Side-chain recognition of Rpo6 by a helical minibinder

A tyrosine stood out at one end of the binding site on Rpo6, a subunit of the DNA-directed RNA polymerase of Sulfolobus acidocaldarius. From that ring, the site ran along a helix bearing alanines, serines, a leucine and a methionine. Variants of a 68-residue minibinder were ranked against this surface. All structures and binding effects described here were predicted by a model, and none was measured experimentally.

Target sequence: MTIDKINEIFKENWKNKLTKYEIARIISARALQLSMGALPLIDTSNLKSDDVISIAEEELKRGVLPITIRRIYPNGQVELISVRKIENR

Starting binder: SKYKERFIRKLLKFLLTITRRALNGISSIARRRRIKRVARAILRRARKFASTPEDFRLIREIRELLNQ

A model of the two together, with the target as the first chain:
């Protein structure tokens, strides 16, 4: 459910949308970081849900995560995809 | 379908790895409880895509880790 919703948003806002695996992996790793004490990169006071998974989802949606994904194609070429929007860099 | 099964198996392997890493070396009962609570929530969402014996074996491994 949540993965599909985020993928739809990325489809509209990004030329190279993230795969379901990439989205799930980012959200999972970030939610665990937040559970370990990492500070949110967004203002959470107005979020509908304040659990760390919801926070991670919103961070990814807003493009504030300083994460680069390595995508390897069958021909061996590697594409580096930043999930952080240029205006947030 | 086939892509969905491949995706979920890769994700479950990743979840086992990061959960093990997150708990490694942490002795605080309160901190471990918080991490485990979040890991269980992640697993609950991921298991909805599980369909093969390997998927359920990986889920069982993650649950065993979380019960330590």
């Amino acid at each position: 459910m949540t993965i599909d919703k985020i993928n739809e948003i990325f489809k509209e806002n990004w030329k190279n949308k993230l795969t379901k695996y990439e989205i799930a992996r980012i959200i999972s790793a970030r939610a665990l970081q937040l559970s370990m004490g990492a500070l949110p990169l967004i203002d959470t006071s107005n979020l509908k849900s304040d659990d760390v998974i919801s926070i991670a989802e919103e961070e990814l949606k807003r493009g504030v995560l300083p994460i680069t994904i390595r995508r390897i194609y069958p021909n061996g070429q590697v594409e580096l995809i930043s999930v952080r929007k240029i205006e947030n860099r | 379908s086939k892509y969905k099964e491949r995706f979920i198996r890769k994700l479950l392997k990743f979840l086992l790895t990061i959960t093990r890493r997150a708990l490694n070396g942490i002795s605080s009962i309160a901190r471990r409880r918080r991490i485990k609570r979040v890991a269980r929530a992640i697993l609950r969402r991921a298991r909805k895509f599980a369909s093969t014996p390997e998927d359920f074996r990986l889920i069982r491994e993650i649950r065993e880790l979380l019960n330590q």

Round 1. Variant K10E/R34K/I42M was predicted to be strongly affinity-lowering relative to the start. In the binder's first helix, position 10 lost its contact with target Y21. In the second, K34 stayed against target S35 but lacked the arginine's hydrogen bond to its backbone, while M42 reached target I27 in place of L32. The whole binder also shifted, so no single substitution could be blamed, and the starting design was retained.

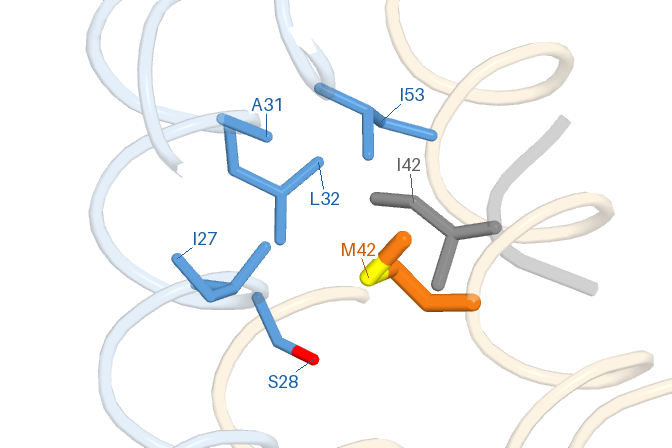
Binder substitution I42M is shown with the old side chain gray, the new one orange, and target I27, S28, A31, L32 and I53 blue. Only one of the repeated predictions is pictured each time, with dashes for its possible hydrogen bonds; the description keeps to bonds found in a majority of the models.

Round 2. Within the binder, the K4E/G25A/R34Y change slightly increased predicted affinity. Y34 lay against target S35 without the former backbone hydrogen bond, A25 at the end of the first helix grazed target M36, and position 4 had no stable contact before or after. Elsewhere, binder I26 met target M36, and binder R45 formed a salt bridge with target E57. Alanine may have steadied the helix better than glycine, but its share was not isolated. All three substitutions were carried forward.

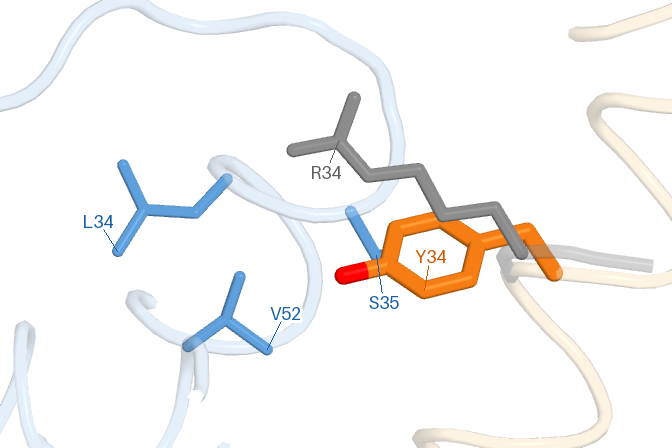
Binder substitution R34Y is shown beside target L34, S35 and V52.

Round 3. Once K2P/K10E was introduced, the binder was predicted to bind more tightly. Position 2 remained off the interface, while position 10 left target Y21 and only brushed target R25. New contacts joined binder F7, I8 and F49 to target F10, Y21 and K20, respectively. Removing two lysines from a strongly cationic binder may have eased its approach to target K20 and R25. This became the best design so far, showing that K10E, also present in round 1, could be part of an improvement.

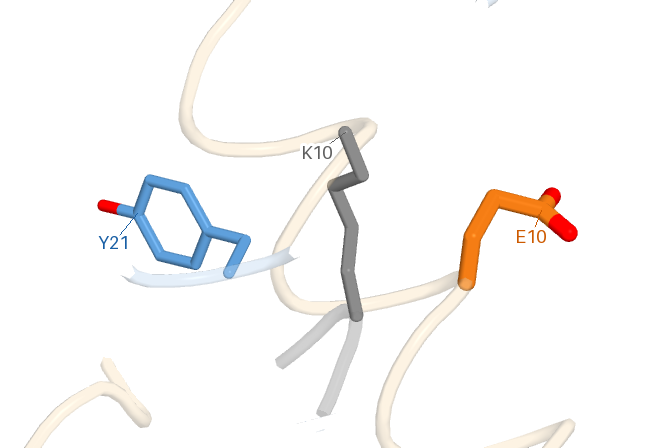
Binder substitution K10E is shown near target Y21.

Round 4. Per the model, F7W/A39M left recognition of the target essentially intact. In the first helix, W7 kept target Y21 but lost target F10. In the second, M39 rested on target L32, which alanine had scarcely reached. Contacts around the binder's amino terminus rearranged, and binder I18 lost target A29. Gains and losses may have cancelled, and the larger side chains were not kept.

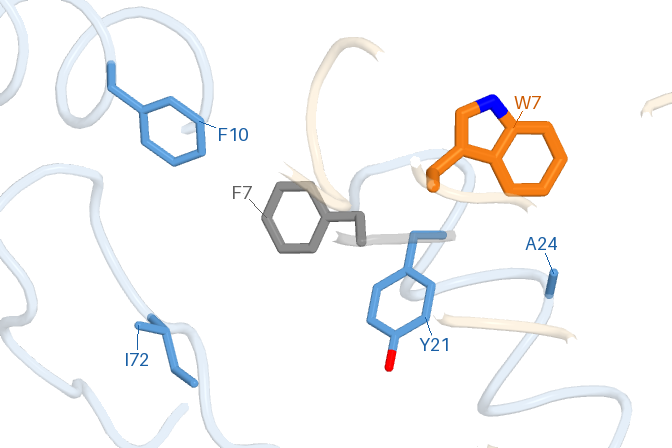
Binder substitution F7W is shown among target F10, Y21, A24 and I72.

Round 5. Variant Y3F/E4W/V38I was modelled as strongly affinity-lowering and was set aside. Binder position 3 moved from target F10 and P74 to T19. Binder E4 had by now settled against target Y21, and tryptophan there also reached target K20. In the second helix, I38 retained the valine's partners, target A31, S35 and V52. Binder F7, I8 and I18 all lost contacts, suggesting a disturbed first helix, although crowding by the extra methylene at position 38 was also possible.

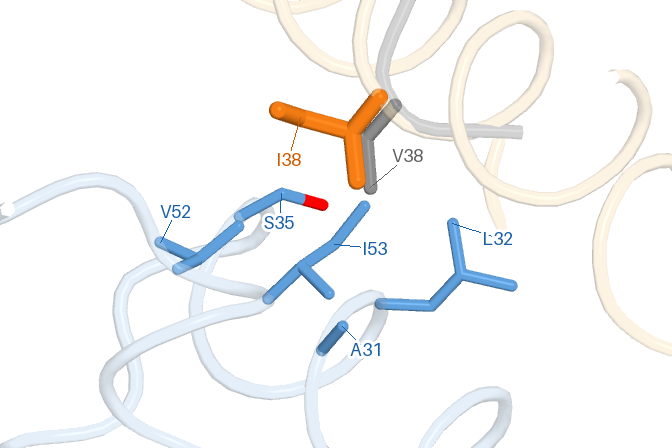
Binder substitution V38I is shown with target A31, L32, S35, V52 and I53.

Round 6. The I42M change alone probably decreased the binder's predicted affinity. As in round 1, this second-helix position held target S28 and I53 but traded L32 for I27. Binder R45 also lost its contact with target I53. Compact, branched isoleucine may have fitted between the target's aliphatic side chains better than long, flexible methionine, and I42 was retained.

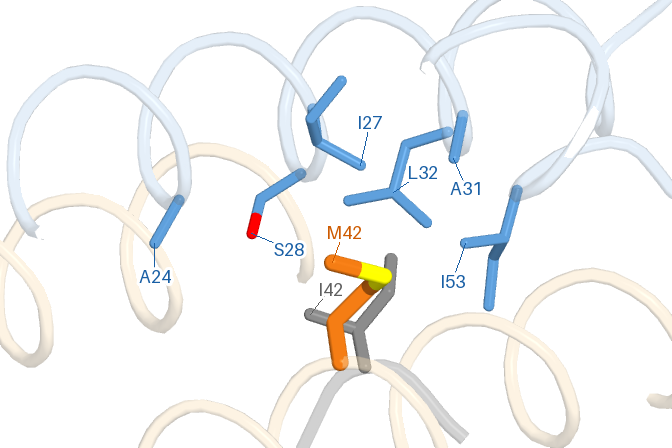
Binder substitution I42M is shown amid target A24, I27, S28, A31, L32 and I53.

Round 7. With I35T in place, the binder was expected to bind about as before. The isoleucine, in the second helix, had rested against target S35 and M36, whereas threonine formed a hydrogen bond to S35. The polar bond may have compensated for the lost nonpolar contact. The best design so far was unchanged.

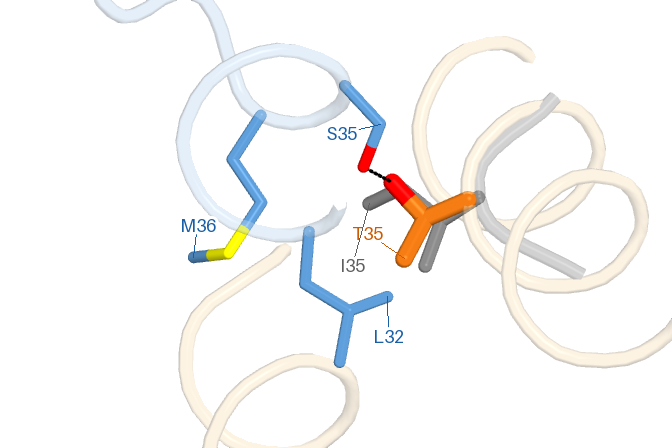
Binder substitution I35T is shown beside target L32, S35 and M36.

Round 8. According to the model, Y3E left recognition much as it was. The tyrosine near the binder's amino terminus had lain against target F10 and P74, but glutamate only skimmed P74, and binder F7 lost F10 as well. This peripheral patch apparently contributed little, and the substitution was not kept.

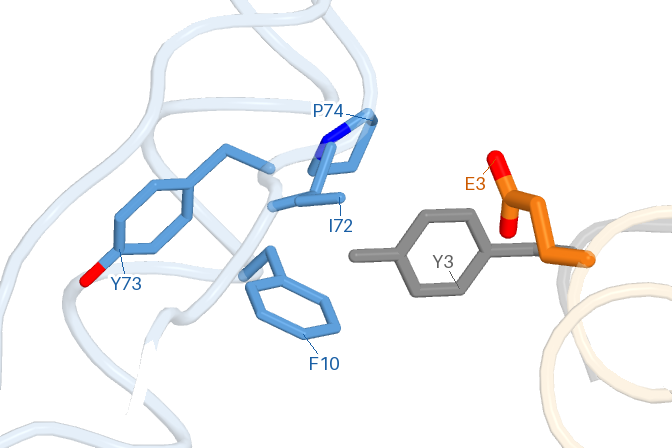
Binder substitution Y3E is shown with target F10, I72, Y73 and P74.

Round 9. Variant Y3A was predicted to be affinity-preserving. Alanine made no lasting contact with the target, and binder F7 again parted from target F10. Since a small neutral residue served as well as an acid, the simplest inference was that the ring was dispensable. Y3 nevertheless stayed.

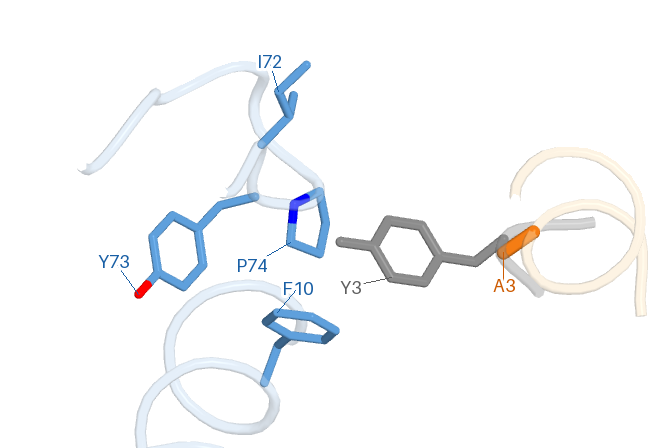
Binder substitution Y3A is shown with target F10, I72, Y73 and P74.

Round 10. Within the second helix, the A39F/A41F/I42V change greatly decreased predicted affinity and was discarded. Binder A39 and A41 had lightly touched target L32 and I53, respectively, and I42 had engaged both. The variant could not be placed reliably on the target, so no new contacts could explain the result. Two added rings might have obstructed the fit, or valine might have been too short.

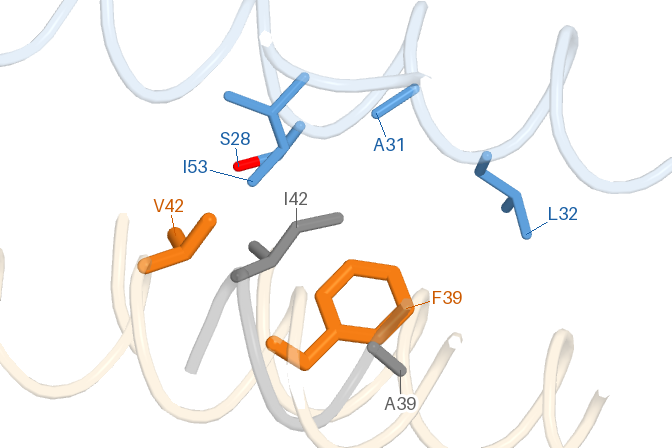
Binder substitutions I42V and A39F are shown with target S28, A31, L32 and I53.

Round 11. After T19V/I26T/Y34K was introduced, the binder was computed to bind much as before. Position 19 in the first helix remained at the fringe of target L32, threonine at loop position 26 drew back from target M36, and K34 took over the tyrosine's contact with target S35. Tolerance of lysine here suggested that R34K had not been the main liability in round 1. None of these substitutions was carried forward.

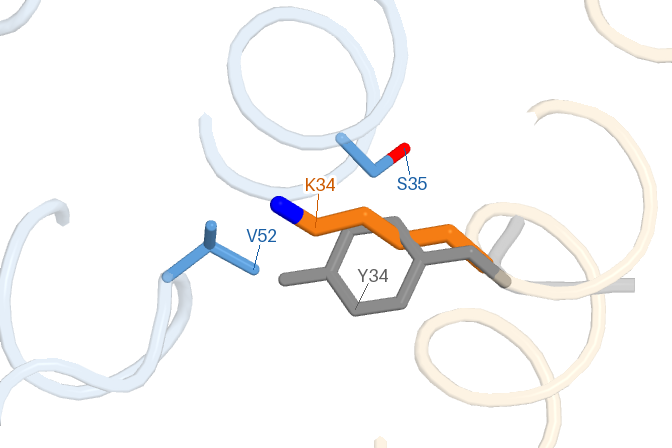
Binder substitution Y34K is shown beside target S35 and V52.

Round 12. Per the model, Y3E/L66I left recognition of the target about the same. Binder position 3 gave up target F10 and P74, while position 66, in the third helix, stayed clear of the interface. Binder F49 also left target K20 and Y21 at no evident cost, hinting that its ring was not essential. The pair was not adopted.

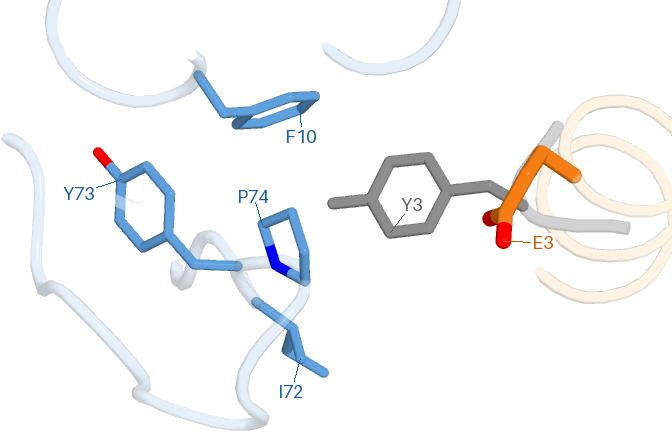
Binder substitution Y3E is shown near target F10, I72, Y73 and P74.

Round 13. Variant F7Q was modelled as affinity-enhancing and became the best design so far. In the first helix, phenylalanine had contacted target F10 and Y21, whereas glutamine kept only Y21. No added contact explained the gain. A slender polar side chain may have suited this edge of the site better than an aromatic one, consistent with the lack of benefit from the W7 variant in round 4.

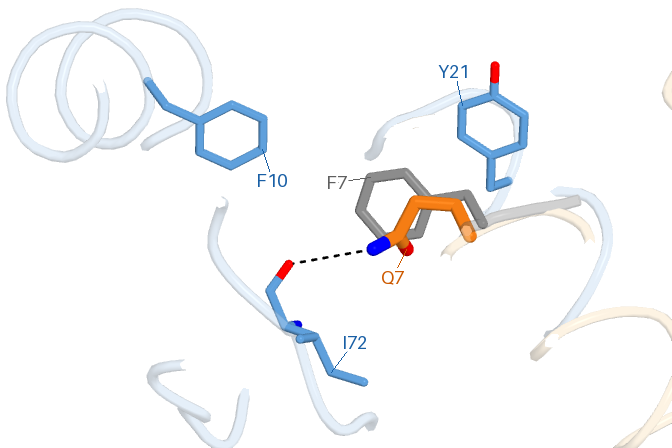
Binder substitution F7Q is shown among target F10, Y21 and I72.

Round 14. The F49E change did not appreciably alter the binder's predicted affinity. Late in the second helix, phenylalanine had leaned on target K20 and Y21. Glutamate instead made a salt bridge with the lysine and a hydrogen bond to the tyrosine, while binder I8 and R45 lost target Y21 and I53, respectively. Those losses, or the cost of stripping water from charged groups, may have offset the new bonds. F49 was retained.

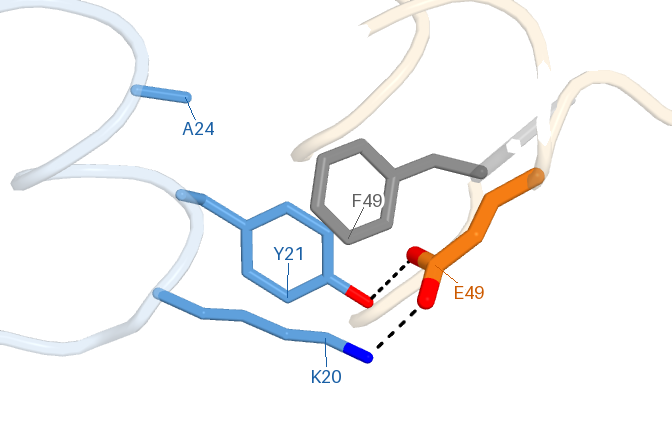
Binder substitution F49E is shown beside target K20, Y21 and A24.

Round 15. With T19V/I42M/R45I in place, the binder was predicted to bind far more loosely. V19 still only grazed target L32, and M42 again exchanged target L32 for I27. I45, in the second helix, lost both the arginine's contact with target I53 and its salt bridge to target E57. Since T19V had been tolerated in round 11, positions 42 and 45 were the likelier causes. The variant was dropped.

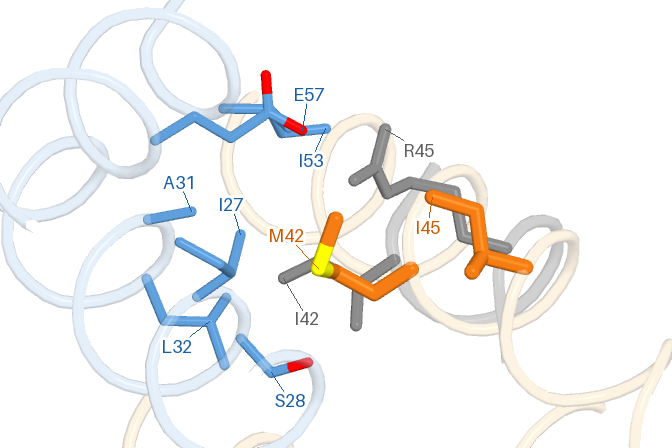
Binder substitutions I42M and R45I are shown with target I27, S28, A31, L32, I53 and E57.

The best design overall was that of round 13, which carried K2P/K4E/F7Q/K10E/G25A/R34Y. It ranked far above the start, and its interface was predicted with confidence.

Final binder: SPYEERQIRELLKFLLTITRRALNAISSIARRRYIKRVARAILRRARKFASTPEDFRLIREIRELLNQ

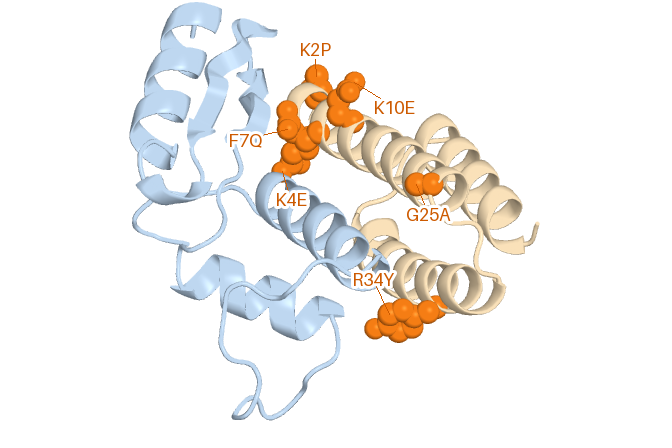
The final complex is shown with the target pale blue, the binder pale orange, and side chains that differ from the start as orange spheres.

The predictions favored two binder helices presenting a largely nonpolar face. Binder L11, F14 and I18 covered the target helix from A24 to L32, and binder A22, I26, R31 and I35 surrounded target M36, although most of these positions were never varied. Binder V38 and I42 bridged to target V52 and I53. The preferred arrangement had isoleucine at 42 and, on evidence from combined substitutions only, valine at 38 and an arginine at 45 reaching target E57.

Near target Y21, the predictions favored glutamine over phenylalanine at binder position 7, together with a less cationic first helix. Binder positions 3, 34, 35 and 49 accepted quite different chemistry, and new polar bonds at the last two brought no net gain. The choices to avoid were probably methionine at 42 and, more clearly, the combinations that added bulk at 4 and 38, placed rings at 39 and 41 beside a shortened 42, or replaced I42 and R45 together.